The surface that this binder covers is built mostly from loops, where glycines with exposed backbone lie among aromatic side chains. It belongs to a dienelactone hydrolase domain-containing protein from a Gammaproteobacteria bacterium, and a 74-residue minibinder meets it with two helices. All structures and effects on binding described here are computed predictions, not laboratory measurements.

Target sequence: MSRHCMIPGPAGNLEAMIDDSNEGSWVIFCHPHPLYGGSMFDAVLDTVEKAVAPLNLSTLRFNFRGVGSSDGEHDHGDGEVNDLVSVVEWLRQAKSPSAVSVAGYSFGSVVASRGVANCNTVSPVVLIAPPTSSMTLANDLMVPVRVIVGDADPFVDLPKLRQWQQHQHDAKIVTIPGADHFFGDQHQALQSATSAIFSEAPRL

Starting binder sequence: DDDDDERRYRIRQQLKQLRKALRFSFEMIRDYRRRRRERGGSREERKKLDKDFRRDMLMLIAEMPQNFLDILRQ

Co-folded model of the target and the binder:
């Protein structure tokens, strides 16, 4: 049962939706680009949530600054990283989770990659369709990173992503044949890839 | 019931974000046209401006229809 709440953030309150399974493991979702219409209400994030629901993972969606009912204004990634860090810290205090993961889609994957450098107990970090043709993922990540991309996604520079992978401690890339940036007719494959990733994650 | 209220809230917020994206698209076009008219820019600066505009417009044109379709599927 999802509950609406407001989480204190660095630019003011952040709007969130929380589904607490009472099992202690949590996934925080980072939504796609605010200026292109993105918010926590996203179809790709819905598919990720469907993938983790049978695993009894609790979920937290939040709107970055300037989106929905969240305070502040879009800050082109820098402020949004701080929003994510604040949400992780709030979750640790409010729910005392045994494990925290982060899943980011498109713009949200870039924010997630950058935010976990400051939250070294997040495991895994799931990056969905990172737009490597135009944005840069954080480097030298020491936590498990799992990437899901379509091979027909024009916004993912796959050679650049594979070069990036070589510099991470534990990064794996799942490529979905025929999928574009939105995973059009490939949402079942997205769900399956996501479920496999979270099924391998440690549980306490 | 509560599920209907949550769905109506979600759709309202998605429409709000779609309206913001549409407004941003007009602002982006207006800003591009203004910068393109300015004298004194180097050839390299104009090439970068055109490349950045094309990239951003392509992403926006791709995402806005998908956001609309997501609403219709509710």
């Amino acid at each position: 049962m999802s509950r609406h709440c407001m989480i204190p953030g660095p630019a003011g309150n952040l709007e969130a939706m929380i589904d607490d399974s009472n099992e202690g493991s949590w996934v925080i979702f980072c939504h796609p680009h605010p200026l292109y219409g993105g918010s926590m209400f996203d179809a790709v994030l819905d598919t990720v949530e469907k993938a983790v629901a049978p695993l009894n993972l609790s979920t937290l969606r939040f709107n970055f600054r300037g989106v929905g009912s969240s305070d502040g204004e879009h800050d082109h990634g820098d402020g949004e990283v701080n929003d994510l860090v604040s949400v992780v810290e709030w979750l640790r205090q409010a729910k005392s989770p045994s494990a925290v993961s982060v899943a980011g889609y498109s713009f949200g994957s870039v924010v997630a990659s950058r935010g976990v450098a400051n939250c070294n107990t997040v495991s895994p970090v799931v990056l969905i369709a990172p737009p490597t043709s135009s944005m840069t993922l954080a480097n030298d990540l020491m936590v498990p990173v799992r990437v899901i991309v379509g091979d027909a996604d024009p916004f993912v520079d796959l050679p650049k992503l594979r070069q990036w992978q070589q510099h991470q401690h534990d990064a794996k890339i799942v490529t979905i044949p025929g999928a574009d940036h939105f995973f059009g007719d490939q949402h079942q494959a997205l769900q399956s890839a996501t479920s496999a990733i979270f099924s391998e994650a440690p549980r306490l | 019931d509560d599920d209907d209220d949550e769905r109506r809230y979600r759709i309202r917020q998605q429409l709000k974000q779609l309206r913001k994206a549409l407004r941003f698209s007009f602002e982006m076009i207006r800003d591009y046209r203004r910068r393109r008219r300015e004298r004194g820019g180097s050839r390299e600066e104009r090439k970068k401006l055109d490349k950045d505009f094309r990239r951003d417009m392509l992403m926006l044109i791709a995402e806005m229809p998908q956001n609309f379709l997501d609403i219709l599927r509710q």

The binder's first helix runs past target Phe41 and the loops around Gly37 and Gly68. Its second helix covers target Tyr36, Phe155 and Phe182. Each design is made from the best one so far, called the current lead, and compared with it.

The first design carries R10F, on the first helix, and is predicted to bind far more weakly. Binder Arg10 rests against target Phe41 and forms a salt bridge with Asp46. Phenylalanine keeps the Phe41 contact but cannot pair with the acid, which suggests that the salt bridge is valuable despite the like charge of target Arg61 nearby. Arg10 stays.

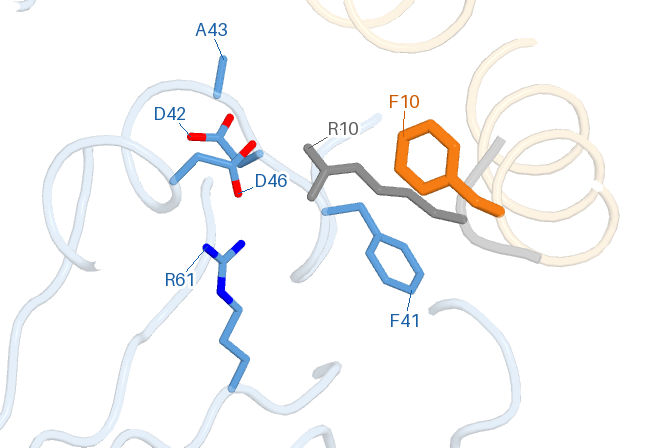
R10F, with the old side chain in gray, the new one in orange, and target residues including Phe41, Asp46 and Arg61 in blue. Each close-up shows one of several predicted models, with close polar atoms joined by dashes; the text follows the consensus of the predictions, so the two can differ.

Farther along that helix, F24H is predicted to improve binding. Phenylalanine touches only target Leu35, whereas histidine reaches both Leu35 and Tyr36. The smaller, more polar ring may fit this loop better. This design becomes the current lead.

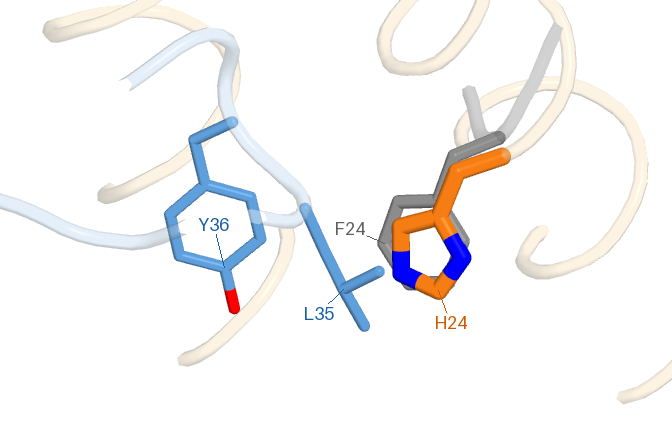
F24H beside target Leu35 and Tyr36.

D3F, near the binder's amino terminus, leaves predicted binding about the same. Neither aspartate nor phenylalanine makes a lasting contact with the target, so the added hydrophobic surface apparently has no partner. The mutation is not kept.

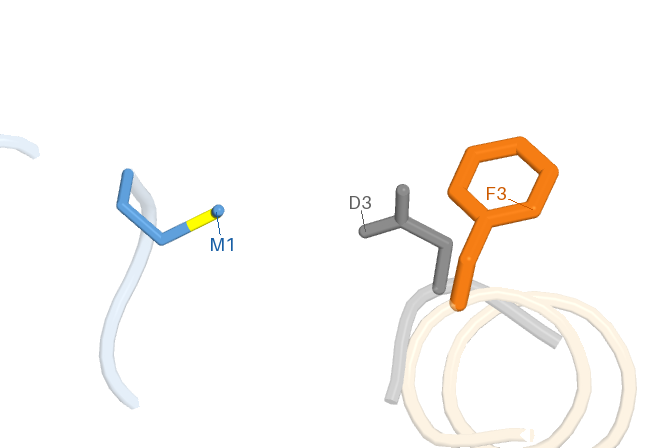
D3F, shown with target Met1.

A design combining A21G, F26G, L60A and N67V comes out level in the prediction. Binder Val67 packs against target Gly37, replacing asparagine's hydrogen bonds to the backbone there. Target Tyr36 loses binder residues 21 and 24 as partners, keeps residue 60 and gains Met64, while binder position 26 stays out of contact. Gains and losses may cancel, and the lead is unchanged.

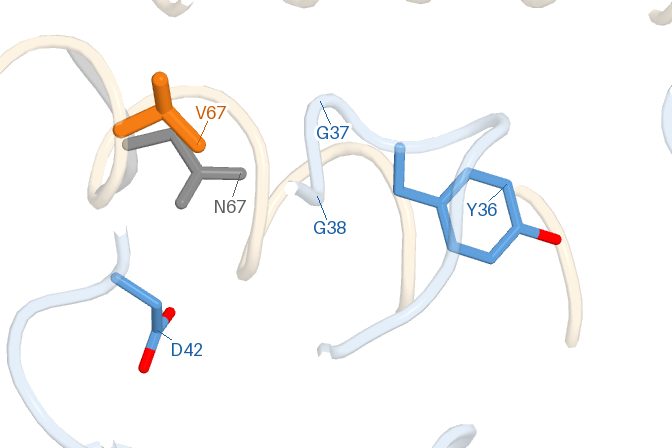
N67V beside target Tyr36, Gly37 and Gly38.

With Q17M, M59I and A62F, predicted binding is much weaker. Methionine at binder position 17 still lies against the loops but cannot make glutamine's hydrogen bond to the backbone of target Gly68. Binder Ile59 keeps the old aromatic partners, while Phe62, despite its size, loses target Phe155. Binder His24 also leaves target Tyr36. Any of these losses could contribute, and all three mutations are dropped.

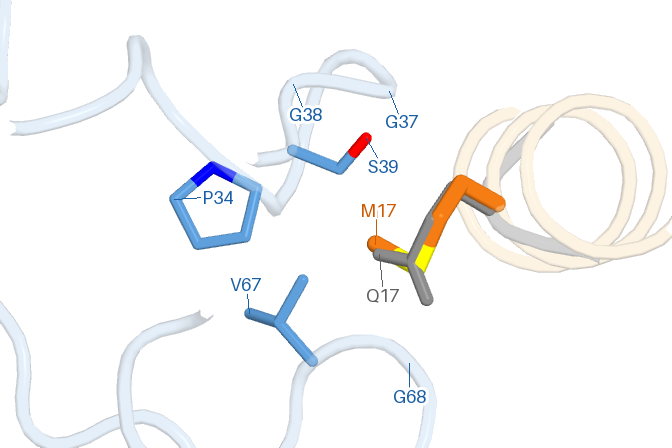
Q17M among target Pro34, Gly37, Val67 and Gly68.

K20R makes little difference to predicted binding. Arginine preserves lysine's hydrogen bond to the backbone of target Gly66 and adds contact with Leu35, while binder Gln17 trades a backbone bond at target Gly68 for one at Pro34. Either long, positive side chain seems to serve, and the lead retains lysine.

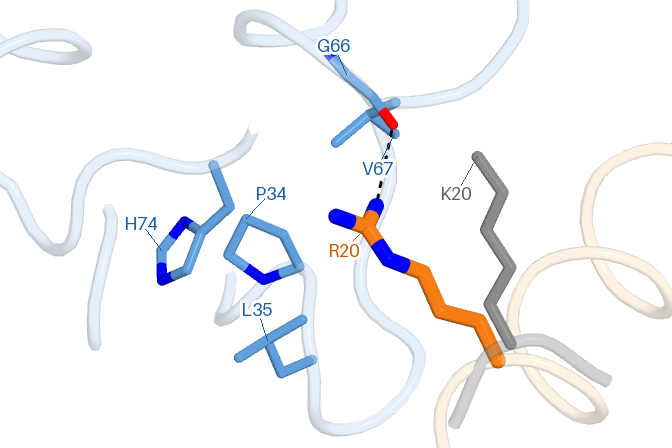
K20R with target Leu35, Gly66 and His74.

Q13V is predicted to bind about as tightly as the current lead. Valine maintains glutamine's contact with target Phe41 and also touches Gly68, so this position appears not to need a polar group. The mutation is not carried into the next design.

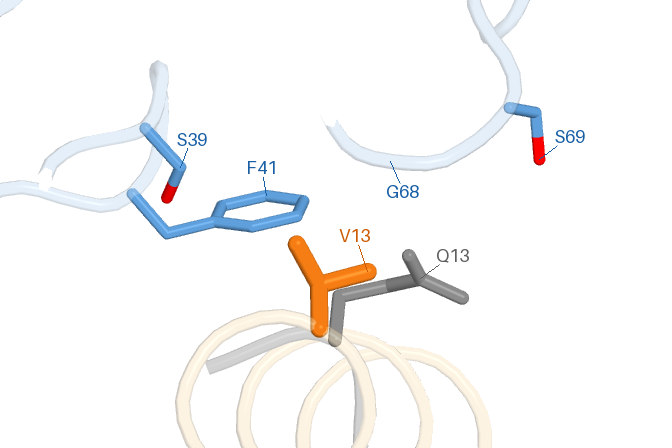
Q13V near target Phe41 and Gly68.

Together, Q14H, Q17E, K20E and E63Q are predicted to destabilize the complex greatly. Binder His14 keeps the contacts with target Phe41, but Glu17 loses target Val67, Glu20 gives up the bond to Gly66, and Gln63 loses Phe182. A plausible cause is that glutamate cannot donate hydrogen bonds to backbone carbonyls as lysine and glutamine can, although no mutation is isolated here. The set is discarded.

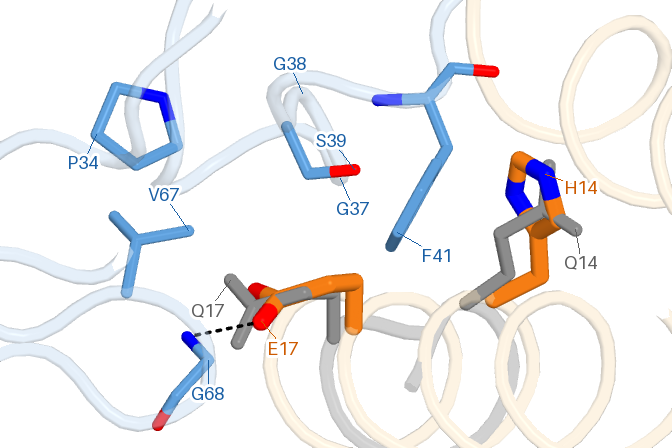
Q17E and Q14H with target Gly37, Phe41, Val67 and Gly68.

The combination Y9R, A21K, A62I and Q66I comes out far behind in the prediction. In the lead, binder Tyr9 hydrogen-bonds to target Glu15 and Ser69, Ala21 meets target Tyr36, and Ala62 and Gln66 meet target Phe182. The new design cannot be placed reliably on the target, so there are no new contacts to explain the result. The lead stands.

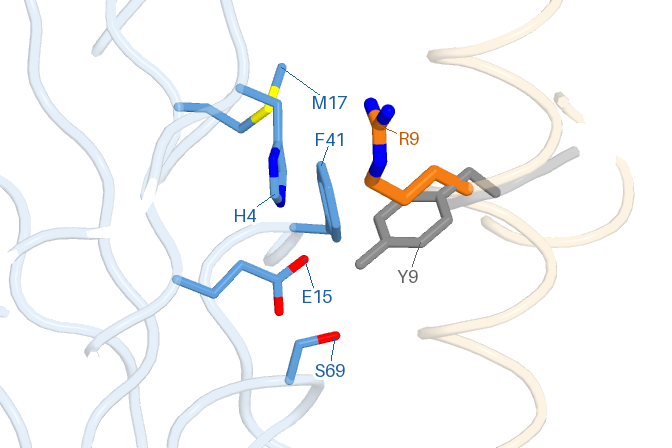
Y9R with target Glu15, Phe41 and Ser69.

A design with A21G, M59Q and N67V is predicted to bind more tightly. Binder Gln59 lies against target Tyr36 and Phe155, as methionine does, but brings a polar tip. Binder Gly21 only grazes target Leu35, and binder Val67 rests on Gly37. Elsewhere, binder Gln17 gains a backbone bond to target Pro34, and Met64 reaches target Tyr36.

A21G and N67V also appear in the earlier design that comes out level, which makes M59Q a tempting explanation. That design also carries F26G and L60A, however, so the comparison cannot assign credit. All three mutations enter the lead.

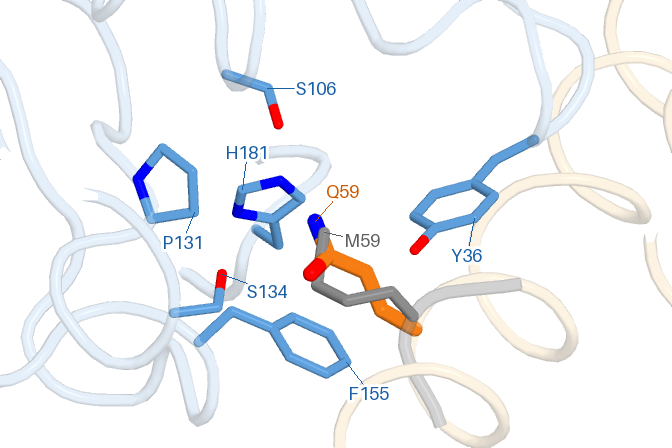
M59Q among target Tyr36, Ser106, Phe155 and His181.

Q13R, K20T, R55K and Q59T are jointly predicted to impair binding severely. They alter the residues that hold target Phe41 and Gly66 on one side and Ser133, Ser134 and Phe155 on the other. The threonines may be too short to reach their partners, but the modelled placement is too uncertain to tell. None is kept.

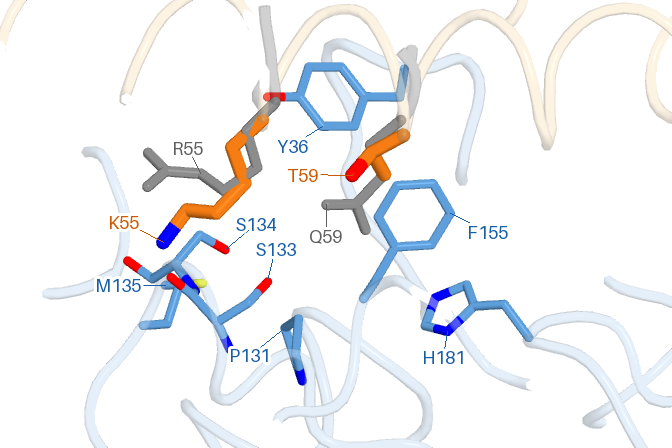
Q59T and R55K, overlaid on the lead's pose, with target Tyr36, Ser133, Ser134 and Phe155.

For Q17T, L60I and Q66M, predicted binding is weaker. Binder Ile60 and Met66 preserve the contacts with target Tyr36 and Phe182, respectively. Binder Thr17, however, makes none of glutamine's bonds to the backbone of target Pro34, Gly38 and Gly68. Its shorter reach is a likely cause, though it is not tested alone. The lead is retained.

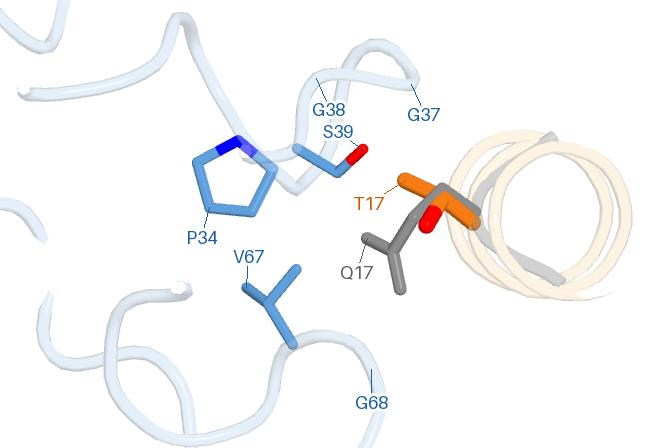
Q17T with target Pro34, Gly38 and Gly68.

G21Q alone is predicted to destabilize the complex sharply. Binder Gly21 has only a glancing contact with target Leu35, and with glutamine there the prediction finds no dependable binding arrangement. The helix probably passes too close to the loop to admit a long side chain, which would also fit the earlier design containing A21K. Glycine stays.

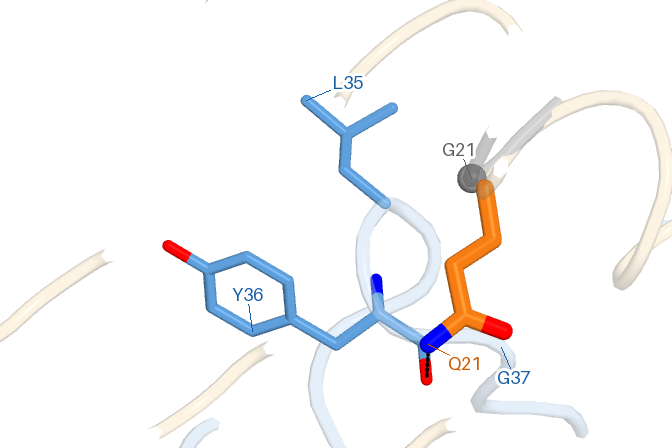
G21Q beside target Leu35, Tyr36 and Gly37.

The design bearing G21V, Q66I and V67L is predicted to bind much more weakly. Binder Val21 gains contact with target Tyr36 and Ile66 keeps Phe182, but Leu67 scarcely meets Gly37. Binder Lys16 and Gln17 both lose their bonds to target Gly68. Added bulk at positions 21 and 67 may shift the helices against the loops, and these mutations are set aside.

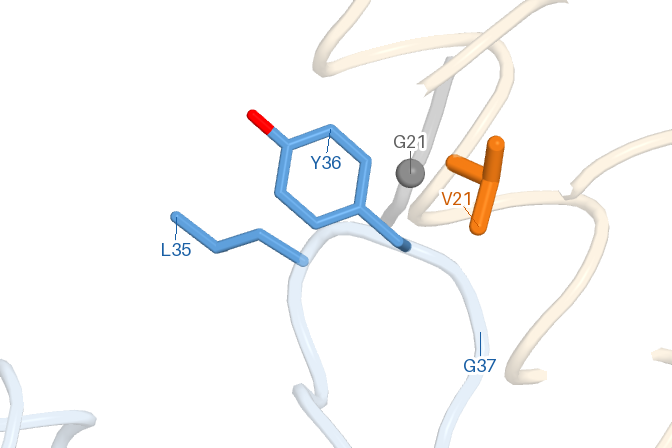
G21V with target Leu35, Tyr36 and Gly37.

Combining Q13V, K20R, A62G and E63Q gives a design that comes out ahead in the prediction. Binder Val13 and Gln63 keep the existing partners, Arg20 adds target Leu35, and Gly62 gives up most of alanine's packing. Nearby, binder Leu58 now meets target Phe155 and Gln59 hydrogen-bonds to target Ser106, although the backbone bonds to target Gly68 are lost. Removing a methyl group may let the second helix settle differently, but A62G is not isolated, and all four mutations are kept.

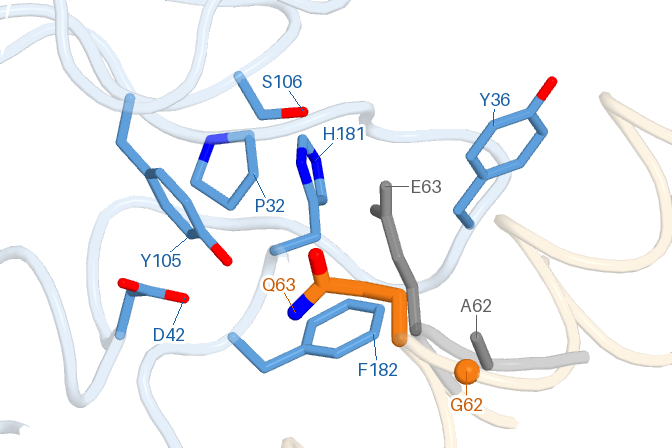
E63Q and A62G with target Tyr36, Ser106, His181 and Phe182.

This last design is the best overall. It carries Q13V, K20R, A21G, F24H, M59Q, A62G, E63Q and N67V, has a confidently modelled interface, and is predicted to bind far more tightly than the starting binder.

Final binder sequence: DDDDDERRYRIRVQLKQLRRGLRHSFEMIRDYRRRRRERGGSREERKKLDKDFRRDMLQLIGQMPQVFLDILRQ

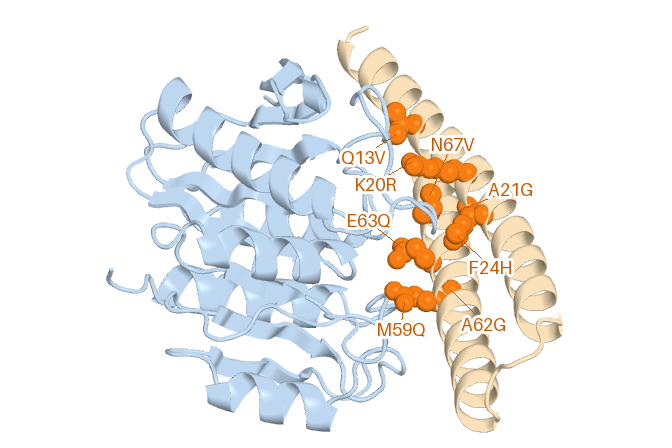
The final complex, with the target in pale blue, the binder in pale orange, and side chains that differ from the start as orange spheres.

Against this target, the predictions favor a first helix with long polar side chains. Binder Arg10 pairs with target Asp46, Gln17 bonds to the loop backbone, and lysine or arginine at position 20 reaches target Gly66. Binder Tyr9, Val13 and Gln14 gather around target Phe41, and histidine is preferred to phenylalanine at position 24, beside target Leu35 and Tyr36.

On the second helix, the favored design lays Gln59 and Gln63 against the target's aromatic patch of Tyr36, Phe155 and Phe182, with Gln59 also bonding to target Ser106 and His181. Binder Arg55, Leu58, Leu60 and Gln66 complete the cover, with glycine at position 62 and valine at 67, though the evidence on this helix comes only from combined mutations.

The clearest things to avoid are a long side chain at binder position 21, where glycine or alanine fits, and loss of the salt bridge at position 10. Less directly, the predictions also disfavor replacing Gln17, putting an acidic or short residue at position 20, and adding bulk at position 62.